Client: The target is a PRD/PTS system IIA 2 domain protein from Mycetocola reblochoni, with this sequence: MAQLRQRLPRELFVPGFVAADRTEAIRSLGSLLIQHGIVDDGYVASAIERERLSSTLFAEGLAVPHAMGLTARRTALAVAVSPDGVRWGDDRARLVVFLAISPTDREQFQSLFDRLVELFADPTSLGRVVRSGTDYDAFLSQIEDLFDA

The starting design is a 77-residue minibinder: MEEDLSEAEREKYEAYRKRREREAKKLEKKVRKILKKKKPKNKKEAIRLGARKLREESEFSPDAMDLNNKVIFKVIR

Computed backbone of the complex, before any changes:
């Protein structure tokens, strides 16, 4: 749980997110990551290309865009909560988790990611997290509660 | 001005998709095999078991993570 707060600091959390489609969403979250010195524009371009190859939509309502490689300066999550959803191909994403992954800490991150995916594979849990996503503290508290359940 | 995909780009994307399909089939067999052997009690335990099995056999990368989890959810859903 301490790792989640480390990987998703408040400045990388975007409540009430709106974007026309997945490309705009990836660019928007990517710009946030660039602003905080985590990735460069090549990483964001790679993530757009990766999405074109094969959608990164997991479970209904969750998208996990990511680049082809592990070139982030450090591993972090940029998270957007969009209650109305962002158009993601033929579907919609209410929770977008843009992964910035660095080669130096990827193994430590893997267990956290597996837990997050397991959590969001349950539609009830995803719904609760999205509803709590108006506020960073509420969002993290909801995830922590679901991890302990 | 938005560019259309060239024939070379379309071929590259299709080759990537086919390679992922082949790899996905291999991973599906591995997941089905371990679930048959261990007979987990519920869906949550099955997901955990499948994830651990596939993780043991690959280095962590974003693309492998994406494929592993999609395979697991396909098999277990």
């Amino acid at each position: 749980m301490a790792q989640l707060r480390q990987r998703l600091p408040r400045e990388l959390f975007v409540p009430g997110f709106v974007a026309a489609d997945r490309t705009e969403a990836i660019r928007s979250l990517g710009s946030l990551l660039i602003q905080h010195g985590i990735v460069d524009d090549g990483y964001v371009a790679s993530a757009i290309e990766r999405e074109r190859l094969s959608s990164t939509l997991f479970a209904e309502g969750l998208a996990v865009p990511h680049a082809m490689g592990l070139t982030a300066r450090r591993t972090a999550l940029a998270v957007a909560v969009s209650p109305d959803g962002v158009r993601w191909g033929d579907d919609r994403a209410r929770l977008v988790v843009f992964l910035a992954i660095s080669p130096t800490d990827r193994e430590q991150f893997q267990s956290l990611f597996d837990r997050l995916v397991e959590l969001f594979a349950d539609p009830t849990s995803l719904g609760r997290v999205v509803r709590s996503g108006t506020d960073y503290d509420a969002f993290l508290s909801q995830i922590e509660d679901l991890f302990d359940a | 001005m938005e560019e259309d995909l060239s024939e070379a780009e379309r071929e590259k994307y299709e080759a990537y998709r086919k390679r992922r399909e082949r790899e996905a089939k291999k991973l599906e067999k591995k997941v089905r095999k371990i679930l048959k052997k261990k007979k987990p009690k519920n869906k949550k335990e099955a997901i955990r078991l499948g994830a651990r099995k596939l993780r043991e056999e690959s280095e962590f990368s974003p693309d492998a993570m994406d494929l592993n989890n999609k395979v697991i959810f396909k098999v277990i859903r």

How does it sit?

Consultant: Every structure and binding effect here is computed rather than measured. Binder helix 3 lays P62, M65, N69 and F73 against a largely hydrophobic surface that includes target F58, I101, F113 and V117, while its D63 and D66 pair with target R50. Helix 2 forms salt bridges to target D114 and E118, the following loop meets target R106, and helix 1 rests on target L53.

Client: The first trial is K12E, in helix 1, where the lysine forms a salt bridge with target E49. What happens?

Consultant: It scores level with the start, which remains the running best. The glutamate now faces a like charge on target E49, so that bridge probably contributes little.

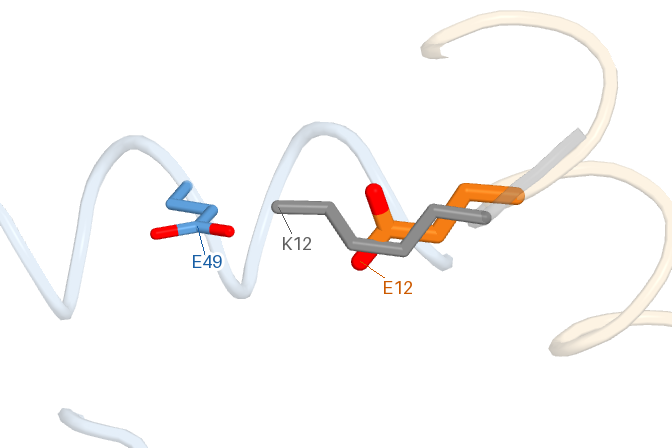
K12E beside target E49, with the old side chain gray, the new one orange and target residues blue. Only one of the repeated predictions is pictured each time, with dashes for its possible hydrogen bonds; the text follows the consensus of the predictions, so the two can differ.

Client: And K70L? This helix 3 lysine lies against target F58 and hydrogen-bonds to the backbone of target S55.

Consultant: Predicted affinity decreases, and the binder cannot be placed reliably. Leucine offers hydrocarbon but no side-chain hydrogen bond, which may be the problem.

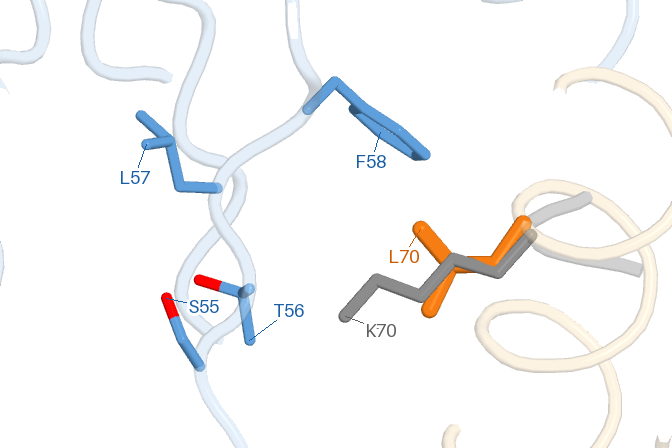
K70L with target S55, T56, L57 and F58.

Client: What about K70T, a polar replacement for the same lysine?

Consultant: It ranks lower than the start, with no dependable pose. Both results suggest that reaching the target backbone takes a long side chain with a polar tip.

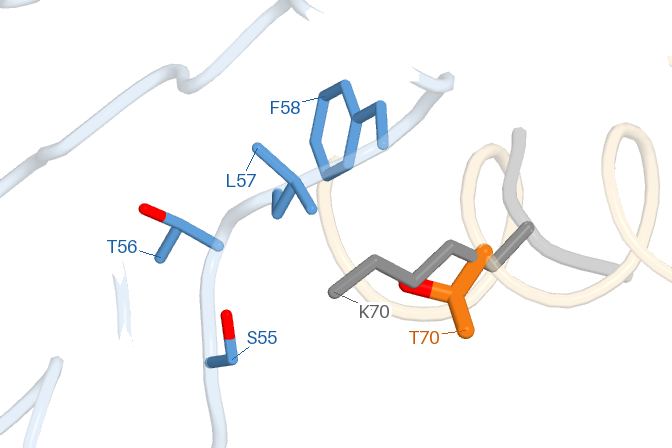
K70T near target S55 and F58.

Client: D66P replaces the helix 3 aspartate that pairs with target R50 and touches target F58 and H66.

Consultant: That is predicted to destabilize the complex, and the binding geometry is uncertain. Proline removes the charge and may also distort the helix.

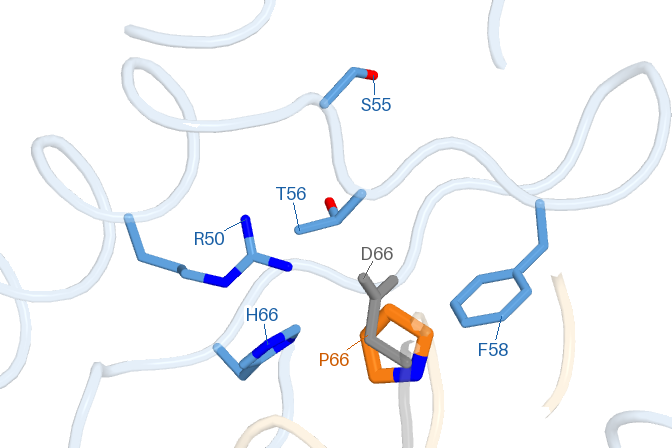
D66P laid onto the earlier design's pose, near target R50, F58 and H66.

Client: Next, K12L comes with P62V. The lysine pairs with target E49, and the proline, early in helix 3, nestles against target H66, L70 and I101.

Consultant: The pair scores below the start and has no trustworthy pose. Since position 12 tolerates charge reversal, I suspect the loss of the proline's fit, though neither replacement is isolated.

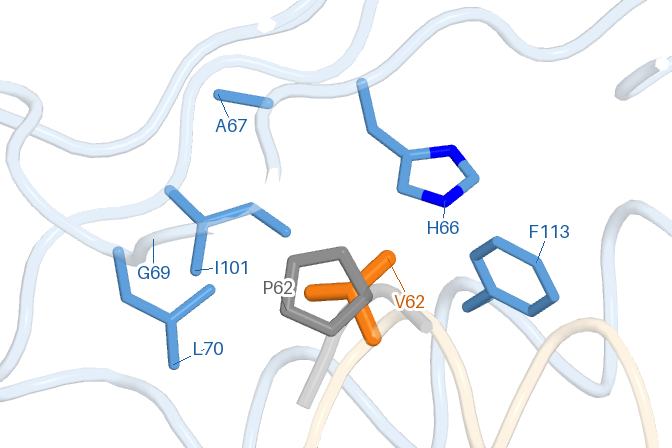
P62V among target H66, L70 and I101.

Client: How about R55A with D63N? The helix 2 arginine touches target Q110 and pairs with target D114; the helix 3 aspartate pairs with target R50.

Consultant: Predicted affinity decreases sharply, leaving the placement unresolved. Removing two salt bridges is a plausible cause, but their shares cannot be separated.

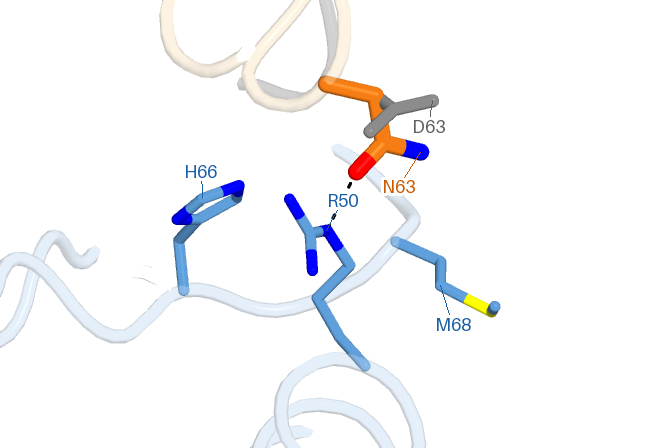
D63N with target R50, H66 and M68.

Client: S61E changes a loop serine that has no steady target contact.

Consultant: The ranking is essentially unchanged, so it is not kept. The glutamate touches target L70 and binder D63 settles against target R50, but binder D66 leaves target F58. These shifts may cancel.

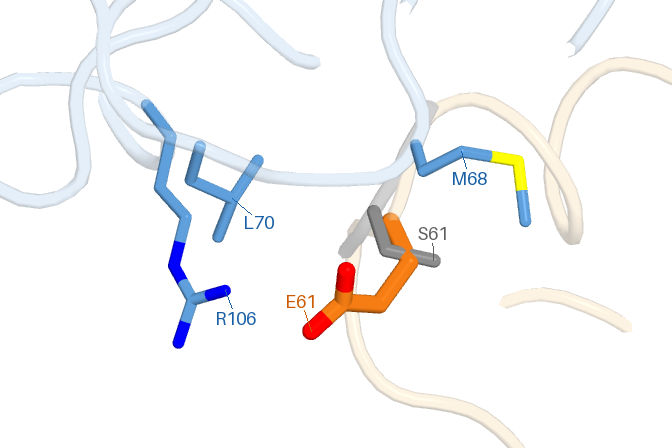
S61E near target M68, L70 and R106.

Client: And F60M? That loop phenylalanine contacts target I101, R106, F109 and Q110.

Consultant: It scores about even with the start, which stays. Methionine retains only target R106 and Q110. Gains elsewhere, including a salt bridge from binder E2 to target R22, might compensate.

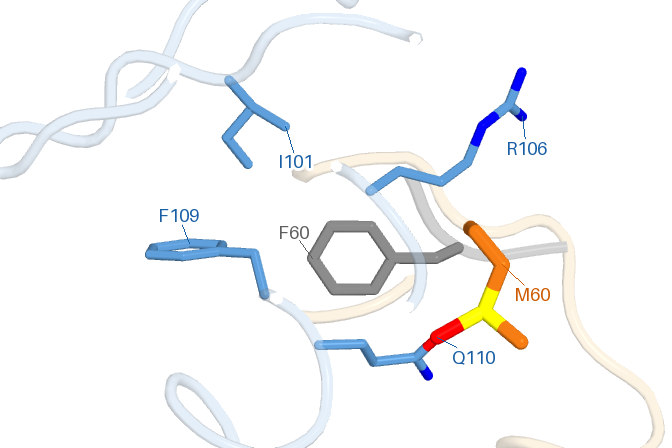
F60M with target I101, R106, F109 and Q110.

Client: F60Q replaces the same ring, together with K44Y in helix 2, where the lysine touches target E118.

Consultant: This ranks lower than the start, without a reliable pose. Glutamine may suit the partly hydrophobic site less than phenylalanine or methionine, but the tyrosine could also be responsible.

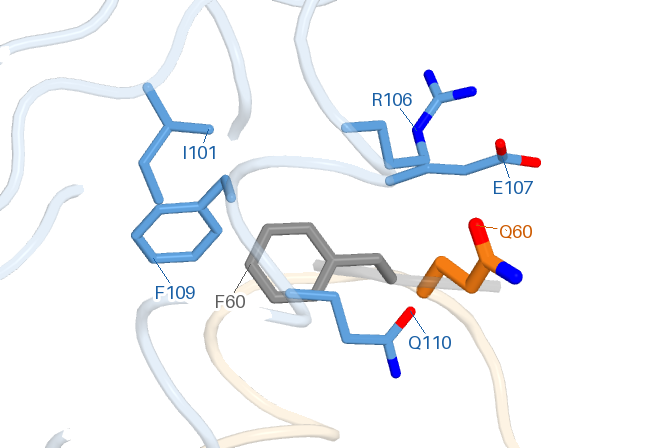
F60Q near target I101, R106, F109 and Q110.

Client: What of K39G plus F73L? The loop lysine has no lasting contact, while the helix 3 phenylalanine rests on target V117 and A121.

Consultant: Together they are predicted to destabilize the complex. The new contacts are uncertain; either a looser loop or a smaller hydrophobic side chain could contribute.

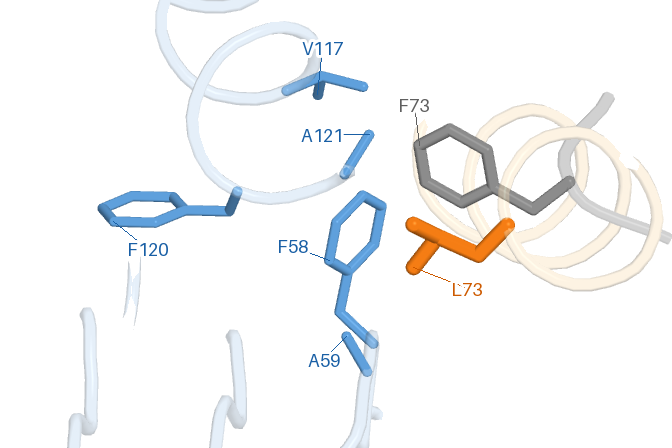
F73L with target F58, V117 and A121.

Client: Now R48L with D66H. The helix 2 arginine forms a salt bridge with target E118, as the aspartate does with target R50.

Consultant: They score below the start, and no clear pose emerges. Both replacements give up a complementary charge, which probably costs something, though I cannot say where.

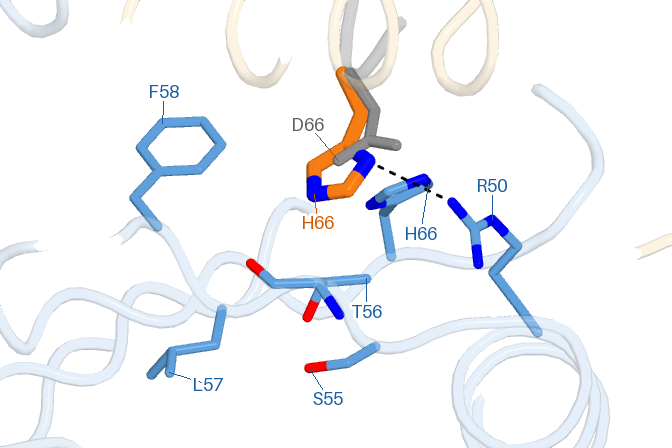
Binder D66H near target R50, F58 and H66.

Client: I47M changes a helix 2 isoleucine that only grazes target E118.

Consultant: Predicted affinity increases, making this the running best. Methionine lies against target E118 and A121, and gains elsewhere include a hydrogen bond from binder N69 to target D114. The longer, flexible side chain likely spans a gap that isoleucine leaves open.

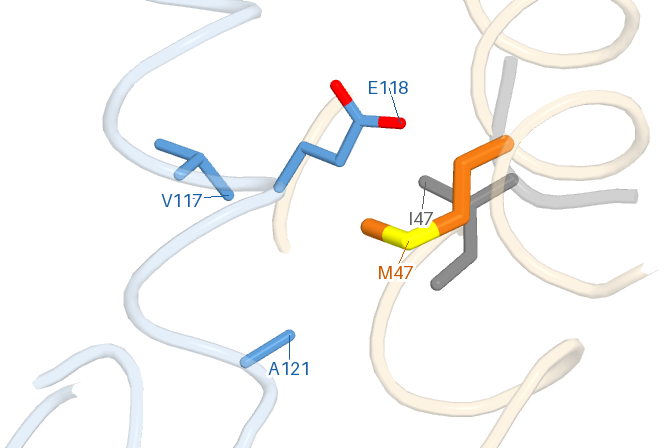
I47M with target V117, E118 and A121.

Client: With I47M carried forward, what does Y13W do? The helix 1 tyrosine leans on target R52 and L53.

Consultant: It ranks lower than the running best. Tryptophan touches the same two residues, so the contacts do not explain the decline.

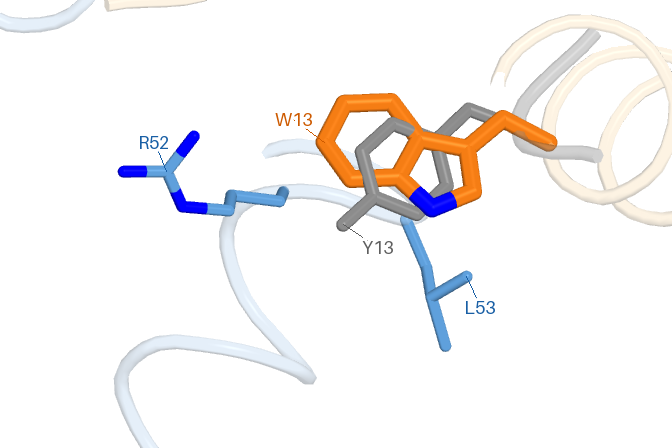
Y13W beside target R52 and L53.

Client: Y13K replaces that tyrosine too, alongside E9Q at a helix 1 position without steady contact.

Consultant: The pair scores above the running best, and both are kept. Binder Q9 still has no steady partner, and the lysine retains only target L53. Binder Y16 gains a hydrogen bond to target R50, while binder R17 loses two to the target backbone. Helix 1 may settle more favorably, but neither replacement can take sole credit.

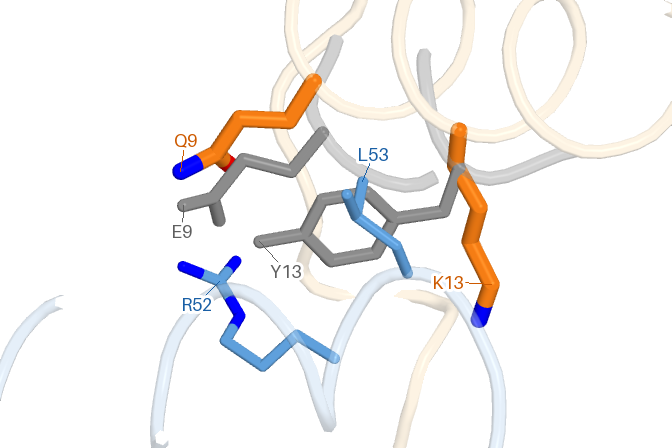
Y13K and E9Q with target R52 and L53.

Client: And F60Y? In this design, the phenylalanine touches just target R106 and Q110.

Consultant: It is predicted to stabilize the complex and joins the running best. Tyrosine keeps those contacts, adds target L70, I101 and P103, and hydrogen-bonds to the backbone of target S102. Its hydroxyl plausibly anchors the ring.

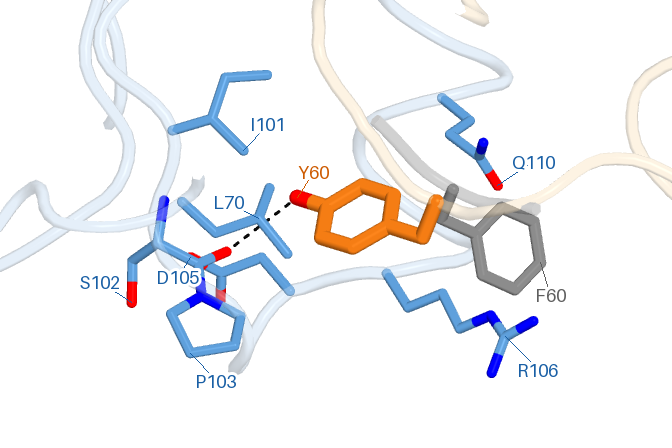
F60Y among target L70, I101, S102, P103, R106 and Q110.

Client: N69D alters the helix 3 asparagine that touches target F58 and V117 and hydrogen-bonds to target D114.

Consultant: It scores far below the running best. The packing survives, but a hydrogen-bond donor becomes a negative charge beside target D114, so repulsion is the likely cause. Binder D63 also loses a hydrogen bond to target H66.

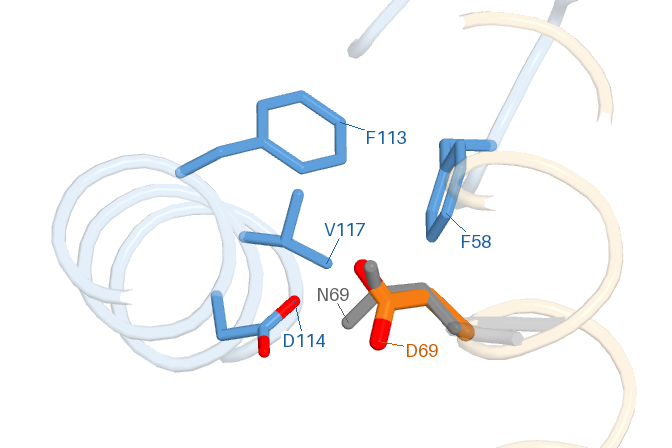
N69D with target F58, F113, D114 and V117.

Client: What about Y60M, replacing the loop tyrosine that reaches the backbone of target S102?

Consultant: Predicted affinity decreases, so tyrosine stays. Methionine contacts target R106, E107 and Q110, but lacks the hydrogen bond and the packing against target L70, I101 and P103, which may account for the drop.

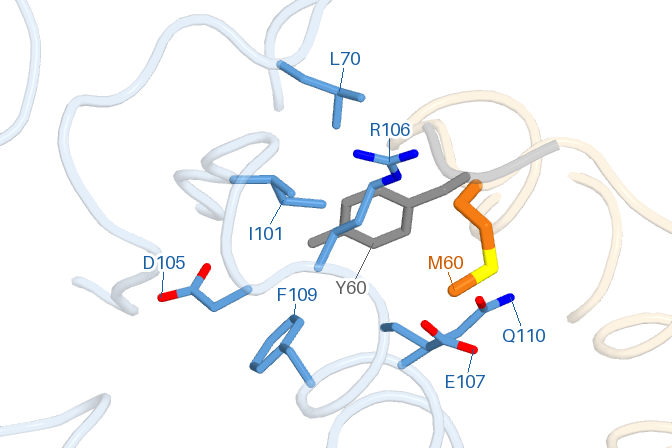
Y60M near target I101, R106, E107 and Q110.

Client: Y60V replaces that same tyrosine, together with F73L, where the phenylalanine now touches target F58, V117 and A121.

Consultant: This ranks higher, and both are kept. Valine touches target R106 and Q110, and its backbone hydrogen-bonds to that arginine. Leucine retains only target A121, while binder K44 gains a hydrogen bond to the backbone of target A149. The new bonds may outweigh the lost contacts, but neither replacement is isolated. F73L also appears in an earlier, lower-ranking pair, so its own effect is unclear.

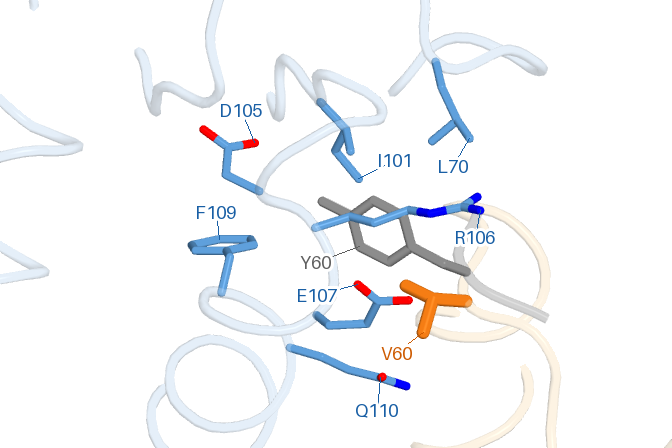
Y60V with target L70, I101, R106 and Q110.

Client: Which design is best overall?

Consultant: That last one, carrying E9Q, Y13K, I47M, F60V and F73L relative to the start. It ranks far higher than the starting design, and its interface is predicted with confidence: MEEDLSEAQREKKEAYRKRREREAKKLEKKVRKILKKKKPKNKKEAMRLGARKLREESEVSPDAMDLNNKVILKVIR

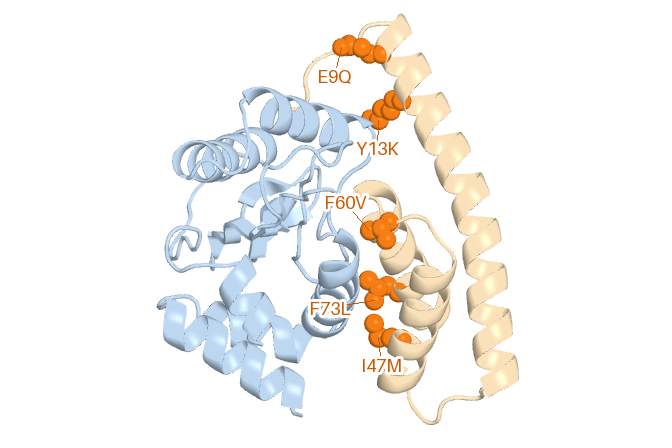
The final complex, with the target pale blue, the binder pale orange and side chains that differ from the start as orange spheres.

Client: So what does this target want from a binder?

Consultant: The predictions favor a helix 3 that combines packing with precise polar contacts: binder P62 and M65 against the patch around target I101, aspartates at 63 and 66 facing target R50, a neutral donor at 69 for target D114, and a long lysine at 70 reaching the backbone of target S55. On helix 2, they favor methionine at 47 and arginines at 48 and 55 opposite target E118 and D114. Support for binder positions 48, 55, 62 and 63 comes from paired replacements, and for 65 from contacts alone.

Binder position 60 accepts several solutions, with tyrosine favored, or valine when accompanied by leucine at 73. On helix 1, lysine at 13 is favored together with glutamine at 9. The predictions argue against tryptophan at 13, proline at 66, and leucine or threonine at 70, and most strongly against aspartate at 69 or removing the charges at 55 and 63 together.